The target was the dTTP/UTP pyrophosphatase of a Deltaproteobacteria bacterium, and the starting design was a 64-residue minibinder. All structures and binding effects here were computed rather than measured, so they may be mistaken.

Target: MMRLVLASISPRRRELLESLRIPFLAVAPHFEEISDSRLSPSEEALSFAQAKAESLRSDYPDAWIIGGDTLIALAGEKIGKPRDARDAERMLKKLSGKRHEIFTGLALLDAASGKLESSLSRVAIRMKELSATQIAAYVATGEALDKAGAYAIQGLGRDLIESVEGDFDAAVGLPLRELAKILEEWKNAGP

Starting design: MRDITARIFNEDNYLFRVDDKEFYVHKSDDGETWIVEELSEEKSPEIEKELREFLREDLGMKVE

Folding the sequences together gives this model.
């Protein structure tokens, strides 16, 4: 029997993984996410996903451990979470009418053997041209304040988006299609 | 800009998908330079060029 551990307490990642209908345990990773300006968004997303999975290896030595990390970048500049509503409005004004990218790293670690496979997804998002009134109304909903880029791609923030090119689940937080492929292959490879 | 998905089997062996084209990207014998091999029978030079730029700029790879 495979023991599956998600190294994340993100509600979005839990909901995504639940859709695969495989029993798992969600555990907070022992990893502090401190951005490193020397790493590209791709490098950081991969590195952090791997580090989160590795941080639980000794705690769950018989498990397969899933790590994930999701970053937003505008023209290579990483965009974090807003500090407050005014900062959220500033971020949305910066993104308005432009393309930005969402990078999601995935890691699957076999804790017993140390076998590690990873995935990287780059999803292109085009945000609509937004008026100051539209931005203020969205920020007033409260949805922006705990989200990188000051919006939620699934929630009310869906209305801010003109187009999404790539794996939508990856943009939400976990590339389910890729994860399912890796899990199936590991399961079929046997002991 | 095309979407890119990579599967990373280990430190030296990647499989990239850019649109519907697949590329095997692997480290050469020198341990420093990366080799890009398009797996499709029909070559896609514009897509391969975009992938090579991504590998250099986003992943910091030294590409042949």
């Amino acid at each position: 029997m495979m023991r599956l551990v998600l190294a994340s307490i993100s509600p979005r990642r839990r909901e995504l993984l639940e859709s695969l209908r495989i029993p798992f345990l969600a555990v907070a990773p022992h990893f502090e996410e401190i951005s490193d300006s020397r790493l590209s968004p791709s490098e950081e997303a991969l590195s952090f996903a791997q580090a989160k999975a590795e941080s639980l290896r000794s705690d769950y030595p018989d498990a397969w451990i899933i790590g994930g990390d999701t970053l937003i970048a505008l023209a290579g500049e990483k965009i974090g979470k807003p500090r407050d509503a005014r900062d959220a409005e500033r971020m949305l004004k910066k993104l308005s009418g432009k393309r930005h990218e969402i990078f999601t790293g995935l890691a699957l670690l076999d804790a017993a053997s140390g076998k590690l496979e990873s995935s990287l997804s780059r999803v292109a998002i085009r945000m609509k041209e937004l008026s100051a009134t539209q931005i203020a109304a969205y920020v007033a909903t409260g949805e922006a304040l705990d989200k990188a880029g000051a919006y939620a791609i699934q929630g009310l923030g869906r209305d801010l988006i003109e187009s999404v090119e790539g794996d939508f689940d990856a943009a939400v937080g976990l590339p389910l299609r890729e994860l399912a492929k890796i899990l199936e292959e590991w399961k079929n490879a046997g002991p | 800009m095309r979407d890119i998905t990579a599967r990373i089997f280990n430190e030296d062996n990647y499989l990239f998908r850019v649109d519907d084209k697949e590329f095997y990207v692997h480290k050469s014998d020198d341990g420093e330079t990366w080799i890009v091999e398009e797996l499709s029978e029909e070559k896609s030079p514009e897509i391969e060029k975009e992938l090579r730029e991504f590998l250099r700029e986003d992943l910091g790879m030294k590409v042949e």

The binder's first strand lay alongside a target strand, with binder I4, A6 and I8 hydrogen bonding backbone to backbone with target R122, L120 and S118. Binder R7 and R17 reached acidic target residues nearby, while the binder's helix ran past target R122 and L120 toward the S40 loop.

## Trial 1: T5L, R56K

T5, in the first strand, rested against target E178, and R56, in the helix, had no lasting target contact. According to the structural model, the pair decreased binding, and the starting design remained the baseline. The variant could not be placed reliably. Leucine may be a poor neighbour for a carboxylate, but neither substitution was tested alone.

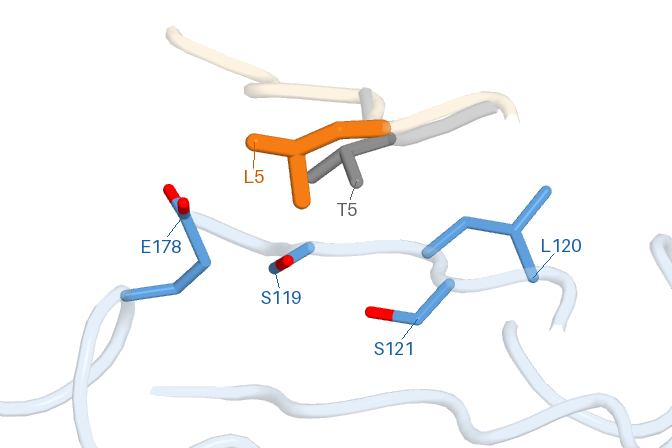
T5L laid onto the baseline pose near target S119, L120, S121 and E178, with the old side chain gray, the new one orange and target residues blue. Only one of the repeated predictions is pictured each time, with dashes for its possible hydrogen bonds; the text follows the consensus of the predictions, so the two can differ.

## Trial 2: F54Y, L59M

Both positions were in the helix, where F54 packed against target L120 and R122, and L59 grazed several target residues, including L46 and L120. With these substitutions, predicted affinity fell sharply, and they were dropped. No dependable pose emerged. Tyrosine's hydroxyl might be hard to accommodate against L120, though L59M could also have contributed.

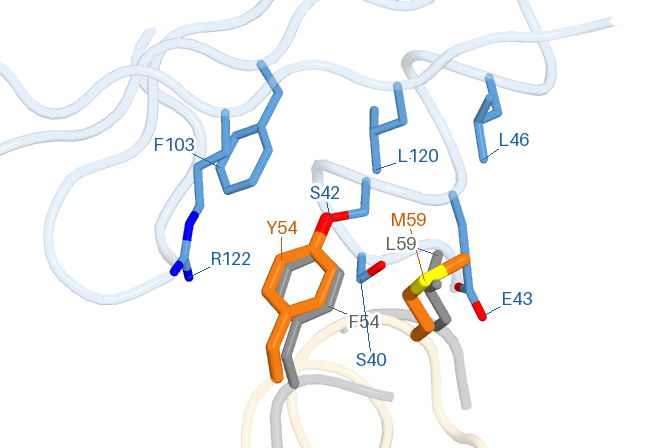
F54Y and L59M with target residues including L46, L120 and R122.

## Trial 3: R2W, A6G, R7F, F9K

Loop residue R2 made a backbone hydrogen bond to target R122. In the first strand, A6 bonded to target S119 and L120, R7 formed salt bridges with target E117 and E185, and F9 brushed target L116 and E117. The variant came out as a likely far looser binder than the baseline and was discarded. Its position was uncertain. Phenylalanine cannot form salt bridges and glycine tends to destabilize strands, so there were several plausible causes.

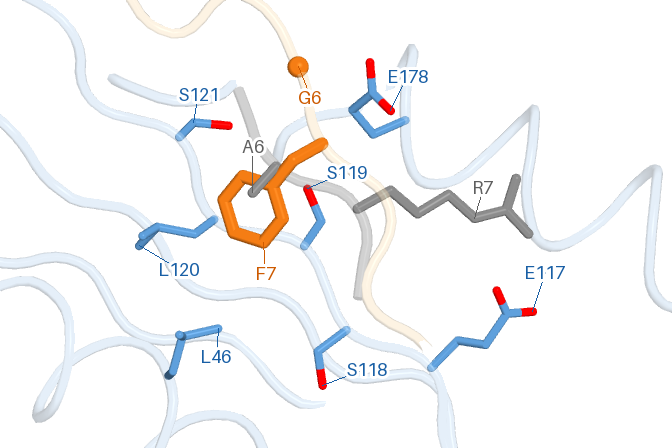
R7F and A6G laid onto the baseline pose beside target E117 through S121.

## Trial 4: A6M, I8Y

A6 and I8 both paired with the target strand, and I8 also packed against target L46 and S118. With both substitutions built in, the target was predicted to find the binder a much looser partner, so neither was kept. The model settled on no clear arrangement. Two larger side chains on the same face may have crowded the strands apart.

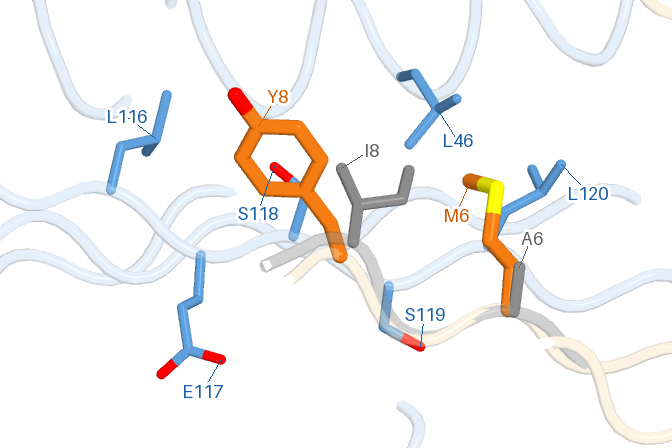
I8Y and A6M superimposed on the baseline pose near target L46, S118 and L120.

## Trial 5: R7K

R7 bridged target E117 and E185 from the first strand and leaned on target I182. The model indicated that lysine greatly decreased binding, so arginine stayed. There was no trustworthy pose to inspect. Since the charge was preserved, the site probably depended on arginine's reach and its broad guanidinium group, which can engage two carboxylates at once.

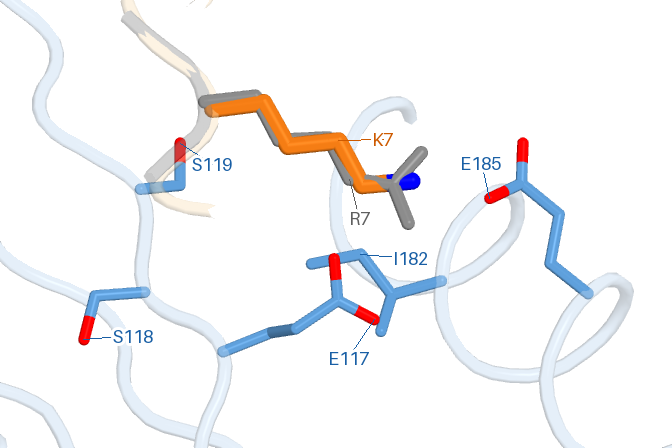
R7K laid onto the baseline pose near target E117, I182 and E185.

## Trial 6: D58P

D58, late in the helix, made a backbone hydrogen bond to target S40. With proline there, computed affinity dropped steeply, and the baseline stood. The complex was no longer well defined. Proline lacks both a backbone NH and a polar side chain, so it may have distorted the helix while offering S40 nothing in return.

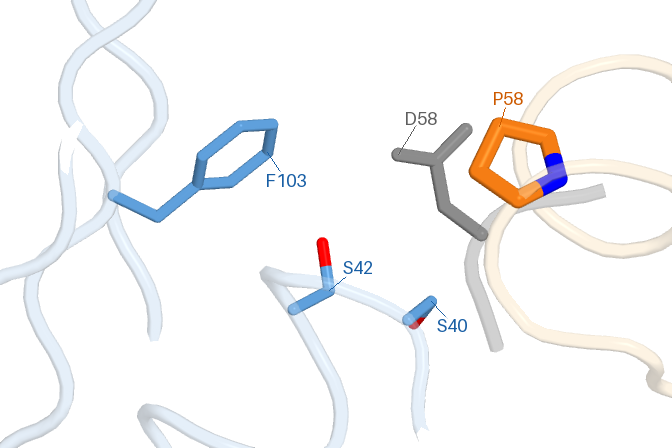
D58P superimposed on the baseline pose near target S40, S42 and F103.

## Trial 7: D3E, A6I, R17Y, M61I

Loop residue D3 lay against target G166, and A6 paired with the target strand. R17, in the second strand, formed a salt bridge with target E178 while sitting near the like-charged target K181. M61, in a loop, had no persistent contact. This combination was likely looser than the baseline and was set aside. No placement was convincing. Losing the salt bridge or adding bulk at position 6 could each explain the result.

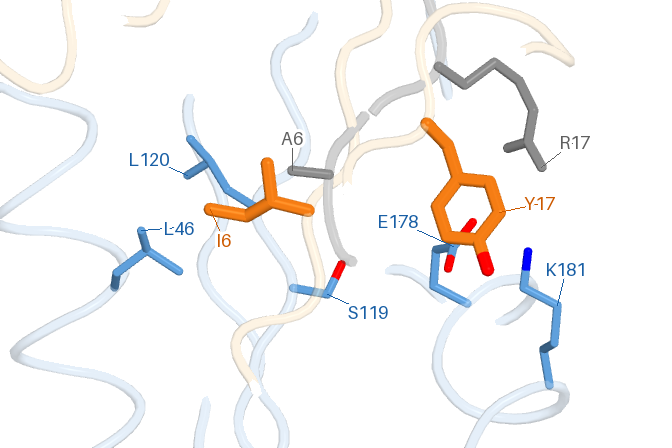
A6I and R17Y with target L46, S119, L120, E178 and K181.

## Trial 8: E50K

E50 formed a salt bridge from the helix to target R122. Given lysine here, the binder was expected to be a far looser partner, and glutamate was retained. The predicted docking was unreliable. Reversing the charge presumably turned attraction into repulsion, right beside a target residue that also anchored the strand pairing.

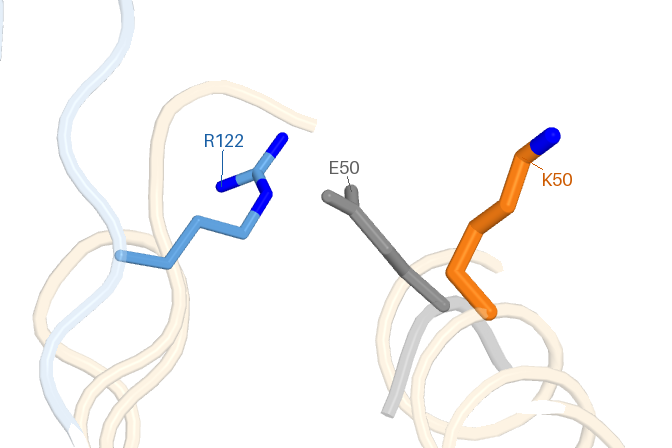
E50K and target R122.

## Trial 9: I4Y, L59M

I4, in the first strand, both bonded to and packed against target R122, while L59 sat lightly against the target from the helix. In the model, the two substitutions reduced binding, and neither went forward. The binding mode was left unresolved. Tyrosine may have been too bulky beside R122, but L59M appeared here as in trial 2 and could share the blame.

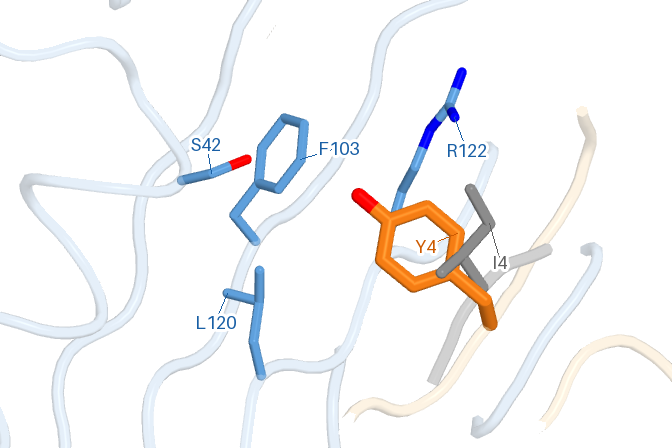
I4Y with target S42, F103, L120 and R122.

## Trial 10: I8Y, E57D, D58E, L59I

Strand residue I8 packed against target L46 and S118. In the helix, E57 skimmed target S40, D58 bonded to it through the backbone, and L59 made only glancing contacts. Predicted affinity fell a long way, leaving the baseline unchanged. The new contacts could not be read with confidence. I8Y recurred from trial 4, which made a large ring beside L46 a suspect, though an unproven one.

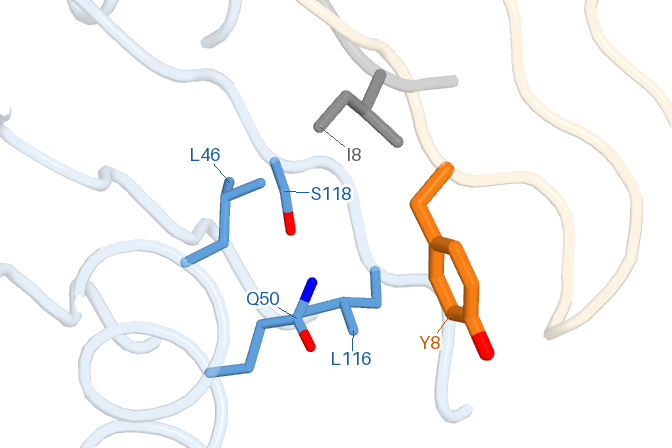
I8Y with target L46, Q50, L116 and S118.

## Trial 11: R7Q, D58E

R7 held the strand's salt bridges to target E117 and E185, and D58 linked the helix to target S40. The pair was judged likely to bind far more loosely than the baseline and was not adopted. It gave no credible pose. Neutral glutamine cannot replace those salt bridges, which fit the losses seen with lysine and phenylalanine at position 7.

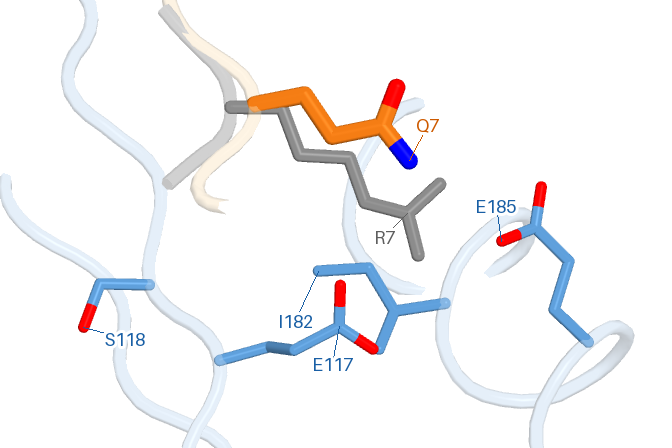
R7Q laid onto the baseline pose near target E117, I182 and E185.

## Trial 12: D58E

This time the helix residue D58, with its backbone bond to target S40, was changed alone. The target was predicted to find this variant a tighter partner, and it became the baseline. E58 kept the backbone bond, added hydrogen bonds to target S40 and S42 and to the S42 backbone, and packed against target S42 and F103. The extra methylene probably brought the carboxylate within reach of the serines. This also pointed to the accompanying substitutions as the trouble in trials 10 and 11.

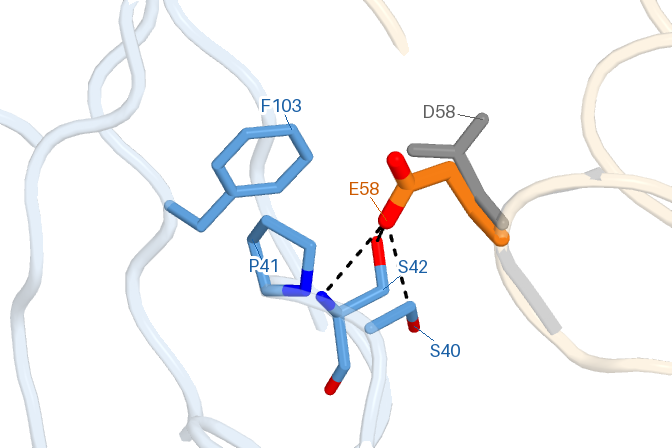
D58E with target S40, P41, S42 and F103.

## Trial 13: F9M, E58L

Strand residue F9 only brushed target L116 and E117, whereas helix residue E58 bonded to target S40 and S42. According to the model, binding decreased greatly, so the baseline held. The binder had no well-supported position. Leucine's side chain cannot accept hydrogen bonds from the serines, a likely cause, although F9M was not tested separately.

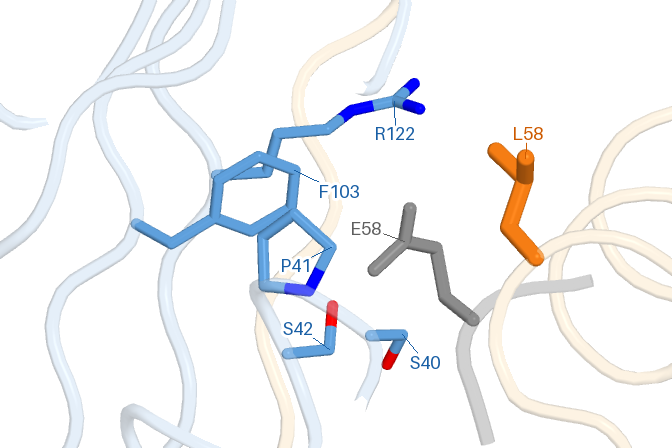
E58L superimposed on the baseline pose near target S40, S42 and F103.

## Trial 14: D3E, I8M

D3 touched target G166 from its loop, and I8 packed on target L46 and S118 from the first strand. Computed affinity declined sharply, and both substitutions were abandoned. The pose was again doubtful. Methionine may have lacked the strand preference and compact shape of isoleucine, or a longer acid at position 3 may have been unwelcome.

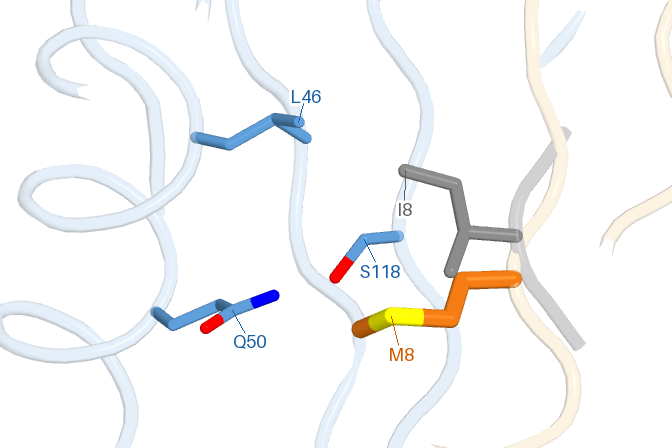
I8M with target L46, Q50 and S118.

## Trial 15: D3A

D3, just ahead of the first strand, lay against target G166. The alanine variant was likely far tighter than the baseline and replaced it. A3 made only faint contact with target R122, E165 and G166, so new contacts did not explain the gain. Removing a negative charge near target E165 may have relieved repulsion, consistent with both D3E variants having fared poorly.

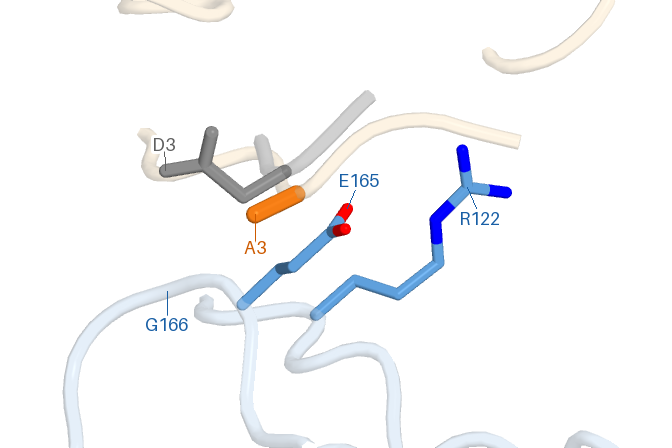
D3A with target R122, E165 and G166.

## Trial 16: H26Y, G60K

H26, in the third strand, had no regular target contact, and G60, in the loop after the helix, just reached target E43. With both substitutions, the binder was expected to be a tighter partner, and the pair was carried forward. K60 formed a salt bridge with E43, while Y26 still made no consistent contact. The new charge pair was the likelier explanation, but an indirect effect of Y26 could not be excluded.

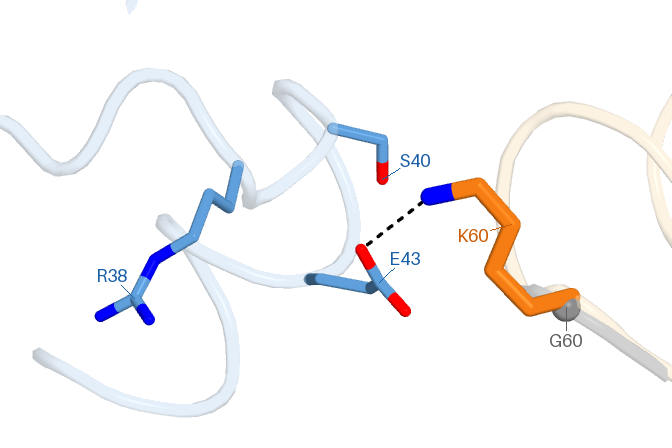
G60K with target R38, S40 and E43.

## Trial 17: M1S, Y14W, D19E, R56E

M1, at the N-terminus, packed against target E101 and R122 in the baseline. Y14 in the second strand, D19 in a loop and R56 in the helix had no stable target contacts. The structural model showed increased binding, and all four were kept. S1 hydrogen bonded to target E101, W14 grazed target L46, and E19 and E56 remained uninvolved. A small hydroxyl may suit E101 better than methionine did, but the credit could not be divided.

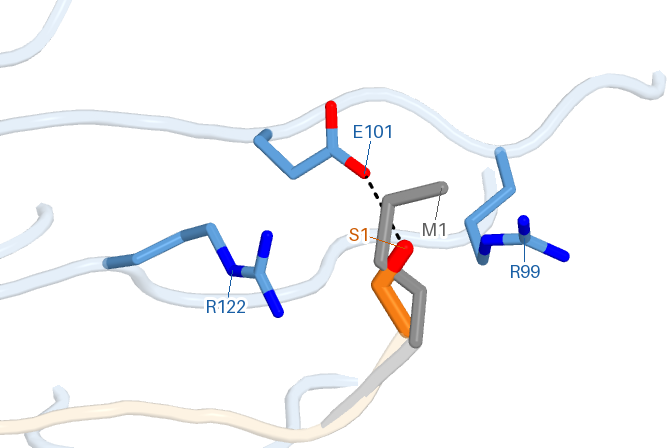
M1S with target R99, E101 and R122.

## The resulting design

The best design came from trial 17 and carried M1S, D3A, Y14W, D19E, H26Y, R56E, D58E and G60K. It was predicted to bind far better than the starting design, with a confidently modelled interface.

Final design: SRAITARIFNEDNWLFRVEDKEFYVYKSDDGETWIVEELSEEKSPEIEKELREFLEEELKMKVE

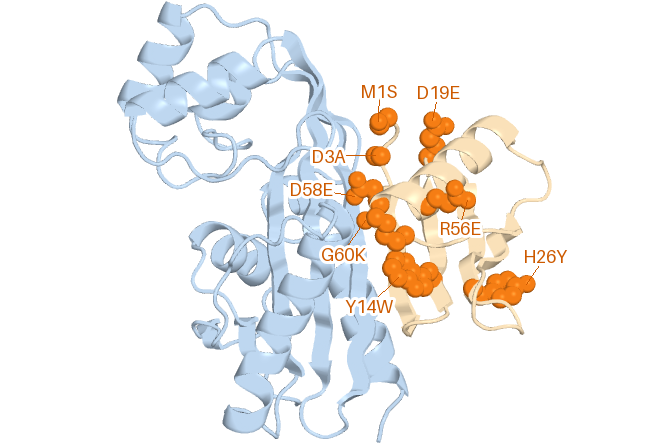
The whole final complex, with the target pale blue, the binder pale orange and side chains that differ from the start as orange spheres.

## What this target wants

The predictions favored an intact binder strand paired with target S118, L120 and R122, keeping isoleucine at positions 4 and 8 and alanine at 6, with F54 packed against target L120 and R122. Variants with larger or more flexible residues there all lost ground, although always alongside other substitutions.

Single substitutions gave the firmest guidance. They favored arginine at binder position 7 for target E117 and E185, an acid at 50 for target R122, glutamate at 58 for target S40 and S42, and a small neutral residue at 3 near target E165. With less certainty, the predictions also supported K60 for target E43, S1 for target E101, and keeping T5 and R17 beside target E178.

By the same predictions, the things to avoid were replacing R7, even with lysine, a positive charge at 50, proline or a hydrophobic side chain at 58, an acid at 3, and extra bulk along the paired strand.